An aspartate sits on one helix of this target with an arginine just before it and a methionine one turn further along, so charge, hydrogen bonding and grease all lie within reach of a single binder side chain. The target is a tetratricopeptide repeat protein from Anaerolineales bacterium, and the binder is a 64-residue miniprotein. Everything said here about structure and binding comes from computation, not from measurement.

Target sequence: MSKWWPFRKSEQTPQNTYREEEQAFHKHETELRQYMAQQIEAGVSRQALLKKMEAQAIELEQVQNTADDKGRLRAYDLVYGELRDALMRNLQSGRVLEMNGRIAEAIDYYETAVADQMSTRFPYEHLRIIYRRQEQYADALRICETAVANPFLEDKDHQHFQSWVDKFKQHLQTS

Starting binder sequence: MDKEILKKYVKELKAKFKGTDDPWEIYQILKDFLKEIAKNIKDEKSFRKVKRILLKEFDKKLNK

This is the structural model for those sequences.
Amino acid sequence: MSKWWPFRKSEQTPQNTYREEEQAFHKHETELRQYMAQQIEAGVSRQALLKKMEAQAIELEQVQNTADDKGRLRAYDLVYGELRDALMRNLQSGRVLEMNGRIAEAIDYYETAVADQMSTRFPYEHLRIIYRRQEQYADALRICETAVANPFLEDKDHQHFQSWVDKFKQHLQTS
Amino acid sequence: MDKEILKKYVKELKAKFKGTDDPWEIYQILKDFLKEIAKNIKDEKSFRKVKRILLKEFDKKLNK
């Protein structure tokens, strides 16, 4: 029987399953966006939320792949990708502003990246250099302490920023 | 998913990352590479596995 010829059997086709998956995707997308907004309002960093969503998606992959499961995984992929995109666009905005000499504006974007607990040293390192150059040593110290406290940075980064914590503390006490 | 194919994708991505330390450029390289791989991997489960591993490589590069 050719798939080209339409007949009643279509209710059991992949097209019907796709429609169920699409409905599940939209439902789960709405729920996931509400969950994300609640978590962010509660003070959960965007980096922590990324890690949570990744772990949840991995767990879901291990179970039966119903239309609901597939729709839910699609929703995770979409929202996870948007969240990572937002983190990277914010960081890029700071970088572009800094390269163009718009330092005060760049600081705002880098401080946002720090509040997001981004898992890269980039915003912390650039703020450390900026604040030190501006002789804002209390702010330089604060950023380095924040990096040391960030659980998403690696041990080598913690050690790096701890050495700067020590230097800035000494400067503030003796200069 | 064939482990040799997966190793090939990781190696290829690492090669594409060479010569840049710009976080935005690194991110665009990852996204472009994932789009190309998506064309070649029809199985959703296999693609999700590759994507997860390449995201780990991206995170490693971003933290260098």

That aspartate is Asp85 of the target, between Arg84 and Met88. In the starting model, the binder meets the site with two helices. On helix 2, Tyr27 hydrogen-bonds to Asp85, Trp24 covers Met88, and Lys31 pairs with Asp85. On helix 3, Arg48, Lys51 and Arg52 face the target acids Glu61 and Asp77, while Leu55, Phe58 and Leu62 supply hydrophobic contact. Each step below changes one binder residue in the template, meaning the best design so far.

The first step is Tyr27 to Val. Tyr27, on helix 2, lies against target Arg84, Asp85 and Met88, and its side chain hydrogen-bonds to both the side chain and the backbone of Asp85. Taken alone, the Tyr27 to Val variant is predicted to bind the target far less tightly than the template, which stays unchanged. Val27 touches only Trp4 and Met88, the pose shifts, and binder Asp22 loses its salt bridge with Arg95. The likely reason is that valine is small and cannot hydrogen-bond through its side chain.

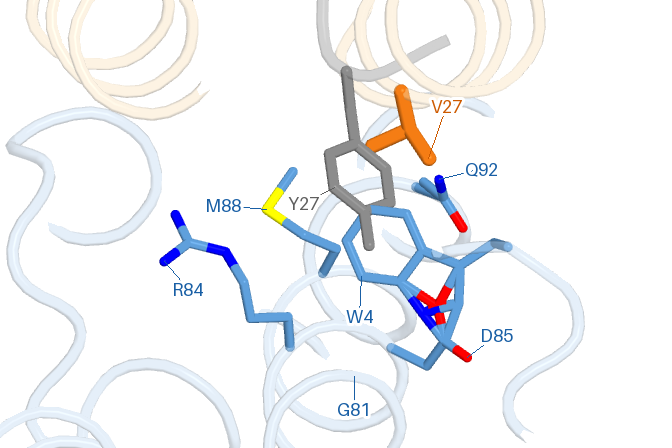
Tyr27 to Val, with the old side chain in gray, the new one in orange and target residues including Arg84, Asp85 and Met88 in blue. Each close-up shows one of several predicted models, with close polar atoms joined by dashes; a bond that most other predictions lack is treated as absent in the text.

The next step puts a different residue at the same place: Tyr27 to Pro. The contacts at stake are the same ones, to Arg84, Asp85 and Met88. Should Tyr27 to Pro be adopted, the target is expected to be held much more weakly, and the template stands. The model gives no reliable placement for the variant, so there are no new contacts to read. Proline lacks the tyrosine's hydrogen-bonding group and tends to disrupt helices, which probably hurts here.

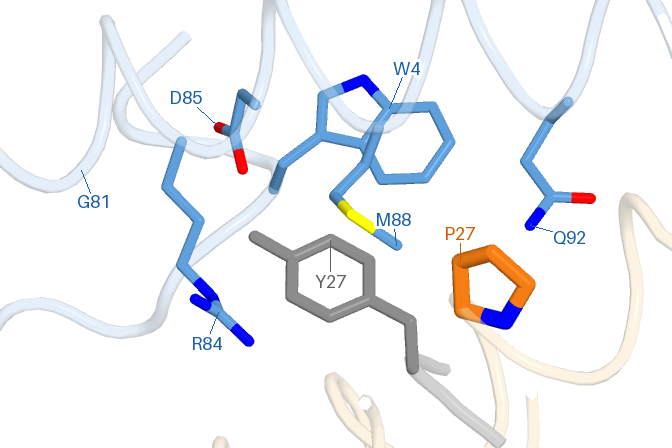
Tyr27 to Pro, drawn with target residues including Arg84, Asp85 and Met88.

Now Trp24 to Lys, one turn earlier on helix 2. Trp24 spreads over target Met88, Arg89 and Gln92. For the binder carrying Trp24 to Lys, the predicted association with the target is strongly disfavored relative to the template, which is kept. Lys24 reaches only Gln92. Binder Asp22 and Lys51 also lose their salt bridges, to Arg95 and Asp77, though Asn63 gains contacts with Thr120 and Arg121. A plausible reading is that lysine gives up a broad aromatic surface and brings positive charge towards Arg89.

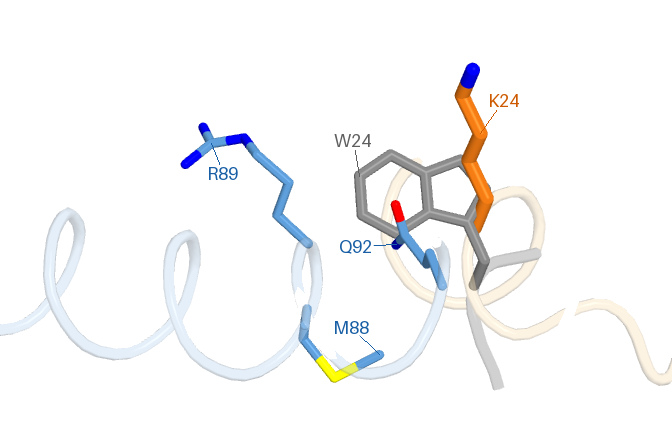
Trp24 to Lys, drawn with target residues Met88, Arg89 and Gln92.

On helix 3, the mutation is Arg52 to Leu. Arg52 rests on target Ile58 and forms a salt bridge with Glu61. Taken alone, the Arg52 to Leu variant is predicted to bind the target less tightly than the template, so Arg52 remains. Leu52 keeps Ile58 but has no charge to offer Glu61, and this is the likely cost. Binder Leu55 also loses touch with Arg84.

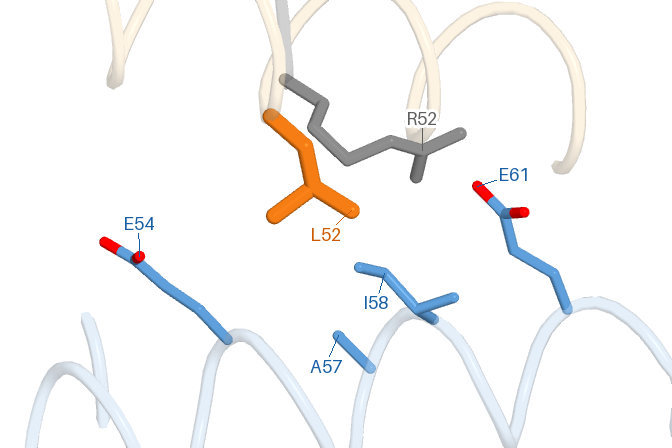
Arg52 to Leu, drawn with target residues Glu54, Ala57, Ile58 and Glu61.

One turn earlier comes the same kind of exchange, Arg48 to Leu. Arg48 lies against target Glu61 and Leu73 and forms salt bridges with Glu61 and Asp77. Should Arg48 to Leu be adopted, the target is expected to be held more tightly, and the mutation enters the template. Leu48 settles among Ala57, Leu60, Glu61 and Tyr76. Nearby, binder Lys45 now contacts Glu61 and Val63 and hydrogen-bonds to the backbone of Val63, while Leu55 loses Arg84. The gain in hydrophobic contact probably outweighs the lost charge pairs.

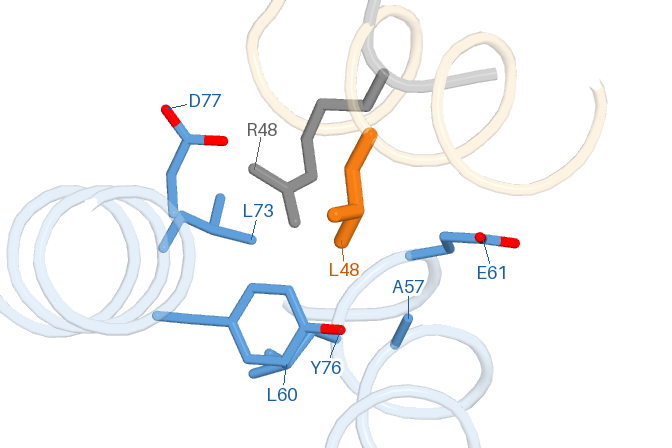
Arg48 to Leu, drawn with target residues including Ala57, Leu60, Glu61 and Tyr76.

Next is Asp22 to Gln, in the loop before helix 2. Asp22 contacts target Arg95 and forms a salt bridge with it. For the binder carrying Asp22 to Gln, the predicted association with the target is on par with the template, and Asp22 is retained. Gln22 merely grazes Phe122. Binder Trp24 moves from Met88 to Leu91 and Arg95, Pro23 gains Met88, and Lys45 and Leu48 each lose a contact. Losing the charge pair may be offset by this rearrangement.

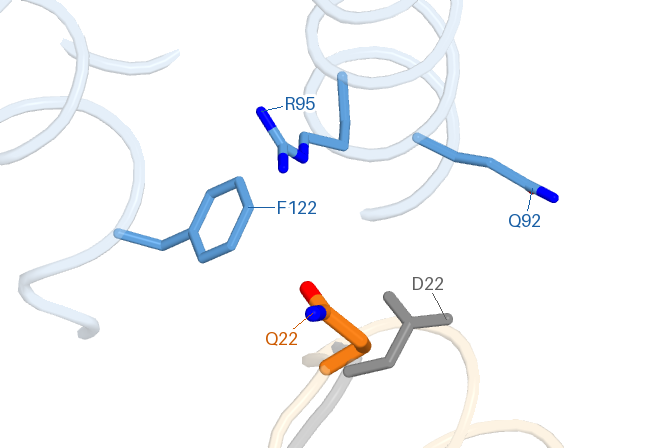
Asp22 to Gln, drawn with target residues Gln92, Arg95 and Phe122.

At the start of helix 3, the step is Lys45 to Phe. Lys45 touches target Glu61 and Val63 and hydrogen-bonds to the backbone of Val63. Taken alone, the Lys45 to Phe variant is predicted to bind the target about as tightly as the template, which does not change. Phe45 turns to Asp69, Lys70 and Leu73; binder Glu44 and Leu48 also reach Leu73, but Arg52 loses Ile58. New aromatic contact seems to compensate for the missing hydrogen bond.

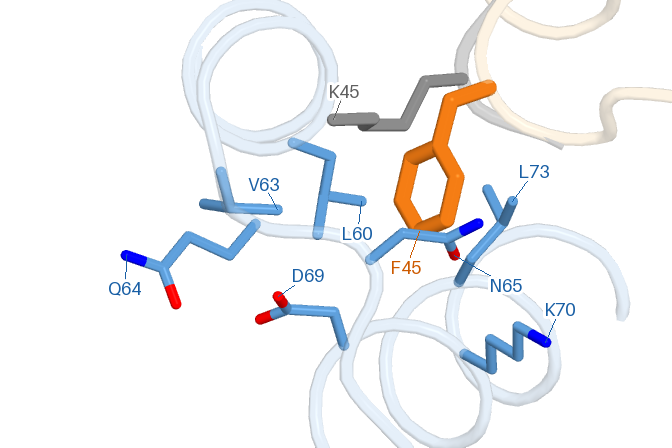
Lys45 to Phe, drawn with target residues including Val63, Asp69, Lys70 and Leu73.

Asp43 to His is a loop mutation at the edge of the site, where Asp43 comes only fleetingly near target Asn65. Should Asp43 to His be adopted, the target is expected to be held more weakly, and Asp43 stays. His43 makes no lasting contact, while binder Glu44 and Leu48 actually gain Leu73. The contacts do not explain this loss.

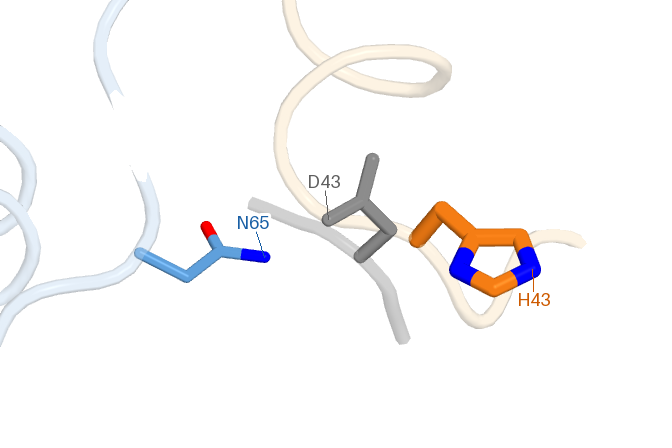
Asp43 to His, drawn with target residue Asn65.

Back on helix 3, consider Lys51 to Leu. Lys51 has one role in the template, a salt bridge with target Asp77. For the binder carrying Lys51 to Leu, the predicted association with the target is strongly disfavored relative to the template, so the lysine is kept. Leu51 lies against Trp5 instead, and binder Lys45 loses Val63. The simplest inference is that Asp77 is left without its positive partner.

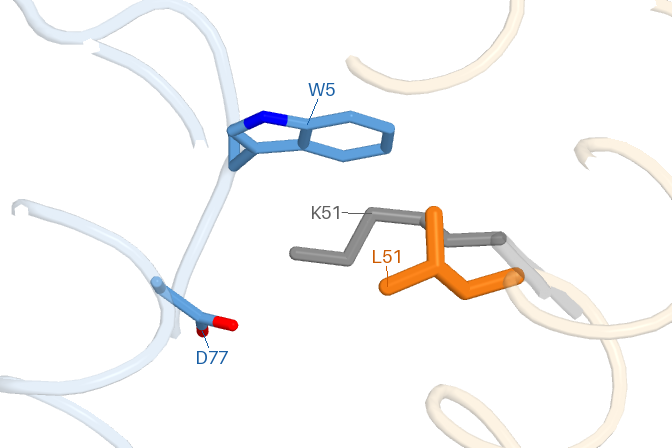
Lys51 to Leu, drawn with target residues Trp5 and Asp77.

The following step is Leu55 to Tyr, also on helix 3. Leu55 in the template touches only target Tyr80. Taken alone, the Leu55 to Tyr variant is predicted to bind the target more tightly than the template, and it becomes the new template, alongside Leu48. Tyr55 keeps Tyr80 and adds Arg84. Its larger aromatic side chain probably covers more of the surface.

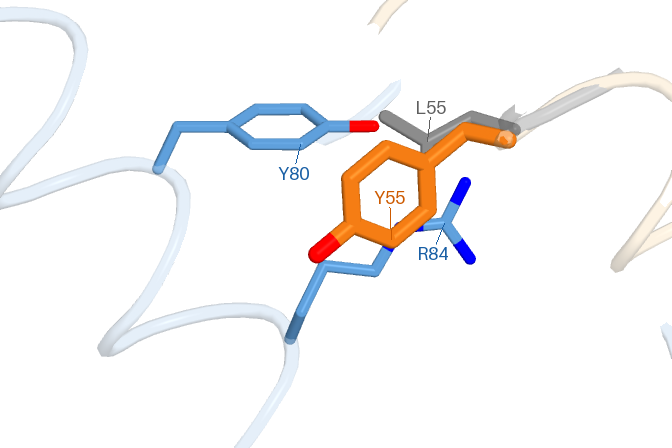
Leu55 to Tyr, drawn with target residues Tyr80 and Arg84.

Position 52 returns with a milder change, Arg52 to Lys. As before, Arg52 contacts target Ile58 and pairs with Glu61. Should Arg52 to Lys be adopted, the target is expected to be held more weakly, and the arginine remains. Lys52 preserves the salt bridge but loses Ile58. Charge alone, it seems, does not replace everything arginine provides.

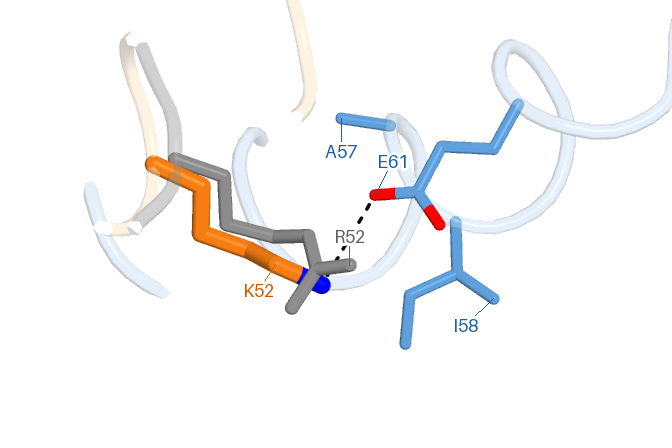
Arg52 to Lys, drawn with target residues Ala57, Ile58 and Glu61.

Glu57 to Thr tests a helix 3 residue that has no steady contact with the target. For the binder carrying Glu57 to Thr, the predicted association with the target is on par with the template, which is left as it was. Thr57 makes no steady contact either, which fits the lack of effect.

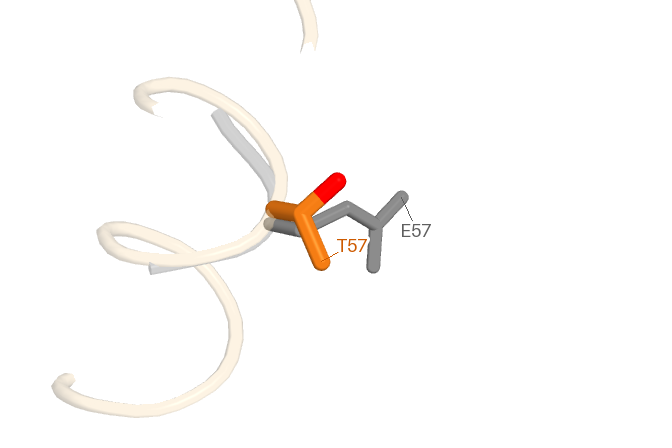
Glu57 to Thr, with no target residue close enough to be drawn.

Position 45 comes up again, this time as Lys45 to Tyr. The lysine still touches target Glu61 and Val63 and hydrogen-bonds to the latter's backbone. Taken alone, the Lys45 to Tyr variant is predicted to bind the target less tightly than the template, so Lys45 stays. Tyr45 keeps only Glu61. Unlike Phe45, it finds no replacement contacts for those it gives up, which may be why it fares worse.

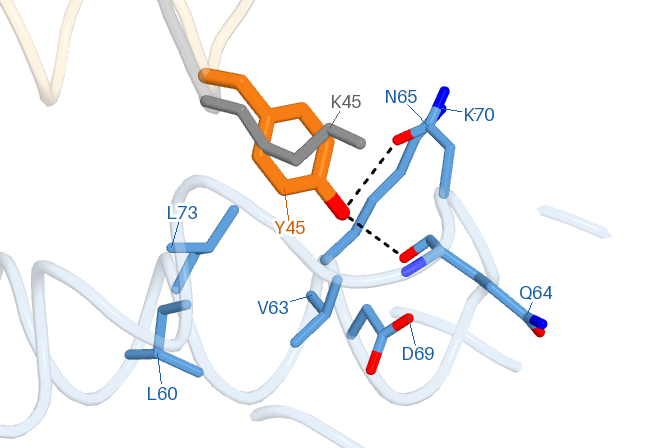
Lys45 to Tyr, drawn with target residues including Val63, Asp69, Lys70 and Leu73.

Phe58 to Tyr adds a single hydroxyl group on helix 3, where Phe58 sits against target Met88. Should Phe58 to Tyr be adopted, the target is expected to be held more weakly, and Phe58 is kept. Tyr58 has only marginal contact with Arg84 and Met88, and binder Leu62 loses Met88 as well. A polar group is probably unwelcome beside this greasy methionine.

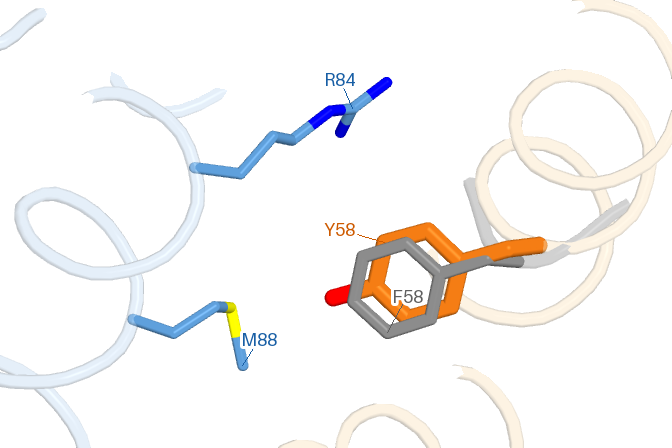
Phe58 to Tyr, drawn with target residues Arg84 and Met88.

A third replacement at position 52 is Arg52 to Tyr, again putting the Ile58 contact and the Glu61 salt bridge at stake. For the binder carrying Arg52 to Tyr, the predicted association with the target is disfavored relative to the template, which holds. Tyr52 gains Ala57, Tyr76 and Tyr80, with a hydrogen bond to Tyr76, but binder Leu48 loses Glu61. Even these new contacts do not appear to make up for the lost charge pair and Ile58.

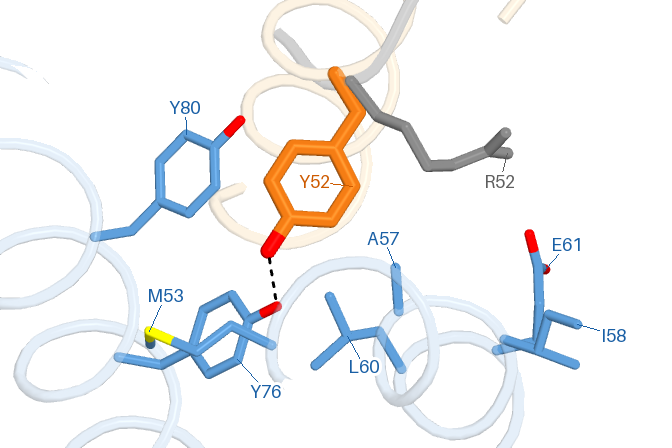
Arg52 to Tyr, drawn with target residues including Ile58, Glu61, Tyr76 and Tyr80.

Leu48 to Met revisits a residue already changed once. Leu48 nestles against target Ala57, Leu60, Glu61 and Tyr76. Taken alone, the Leu48 to Met variant is predicted to bind the target about as tightly as the template, and Leu48 is retained. Met48 exchanges Ala57 for Leu73 and keeps the rest. Both side chains are hydrophobic and similar in size, so parity is unsurprising.

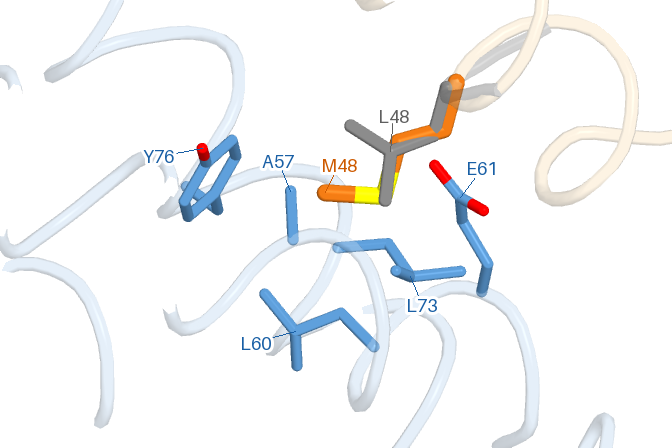
Leu48 to Met, drawn with target residues including Ala57, Leu60, Glu61, Leu73 and Tyr76.

Tyr27 to Leu is another test of the residue bound to Asp85. Tyr27 still has its contacts with target Arg84, Asp85 and Met88 and both hydrogen bonds. Should Tyr27 to Leu be adopted, the target is expected to be held much more weakly, and Tyr27 stays. Leu27 meets Met88, Leu91 and Gln92, but the pose shifts and binder Lys31 loses its salt bridge with Asp85. New salt bridges from Glu44 to Arg74 and Lys45 to Glu21 do not rescue it. Leucine's inability to hydrogen-bond through its side chain is the likely problem.

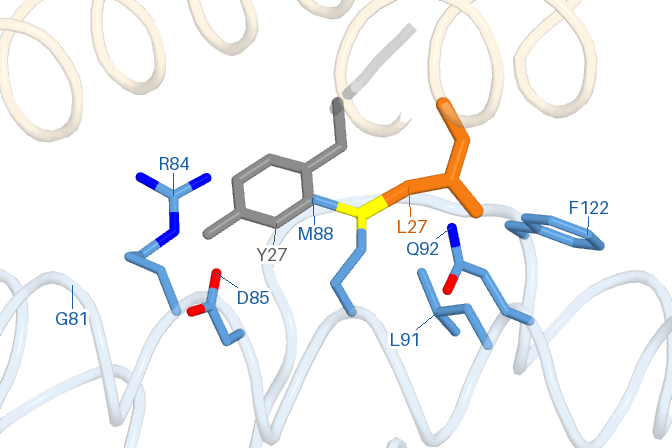
Tyr27 to Leu, drawn with target residues including Arg84, Asp85, Met88 and Leu91.

Ile41 to Val trims a loop residue with no steady target contact. For the binder carrying Ile41 to Val, the predicted association with the target is on par with the template, and Ile41 remains. Val41 makes no steady contact either, so little change is to be expected.

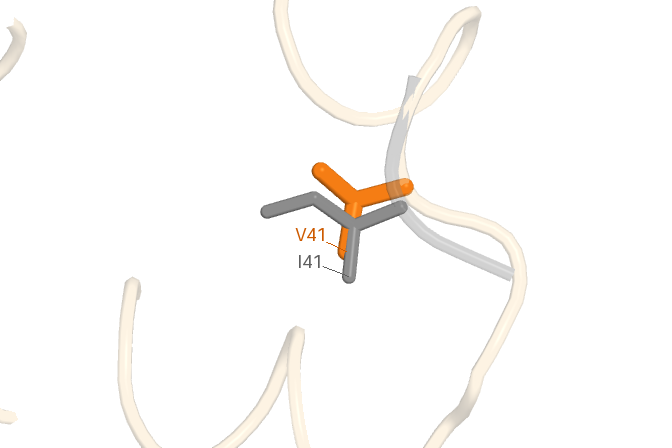
Ile41 to Val, with no target residue close enough to be drawn.

The overall best design is therefore the starting binder with Arg48 to Leu and Leu55 to Tyr, and it is predicted to bind better than the start.

Final binder sequence: MDKEILKKYVKELKAKFKGTDDPWEIYQILKDFLKEIAKNIKDEKSFLKVKRILYKEFDKKLNK

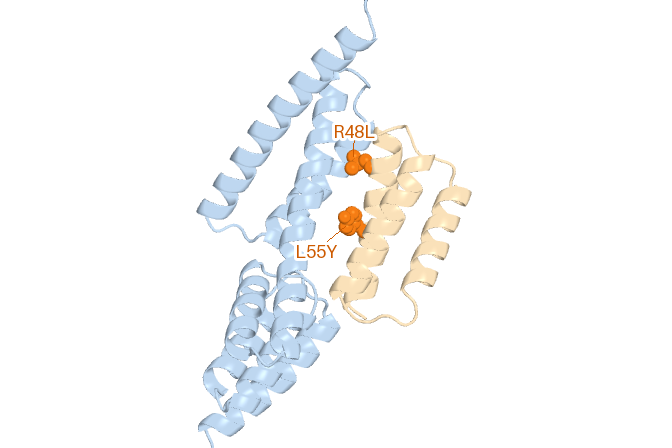
The whole final complex, with the target in pale blue, the binder in pale orange and the side chains that differ from the start as orange spheres.

What does this target want from a binder? The predictions favor a tyrosine at position 27, able to hydrogen-bond to Asp85; valine, leucine and proline all fare far worse. They favor a broad aromatic at 24 over lysine, the only alternative tried, and a purely hydrophobic phenylalanine at 58, next to Met88.

On helix 3, charge matters position by position. Lys51 should stay positive for Asp77, and Arg52 should both pair with Glu61 and cover Ile58, since leucine, lysine and tyrosine each lose at least one of these. Position 48 prefers a hydrophobic side chain, leucine or methionine, among Ala57, Leu60 and Tyr76. Position 55 favors tyrosine over leucine, against Tyr80 and Arg84.

Other positions are more forgiving, or less clear. Asp22 can become glutamine without predicted loss, despite its salt bridge. Position 45 accepts phenylalanine but not tyrosine, so an aromatic ring there is no guarantee. Positions 41 and 57 tolerate the one change tried at each, while histidine at 43 is best avoided, for reasons the contacts leave open. The broad lesson is to avoid cutting the polar links to Asp85, Glu61 and Asp77 unless, as at position 48, hydrophobic contact repays the loss.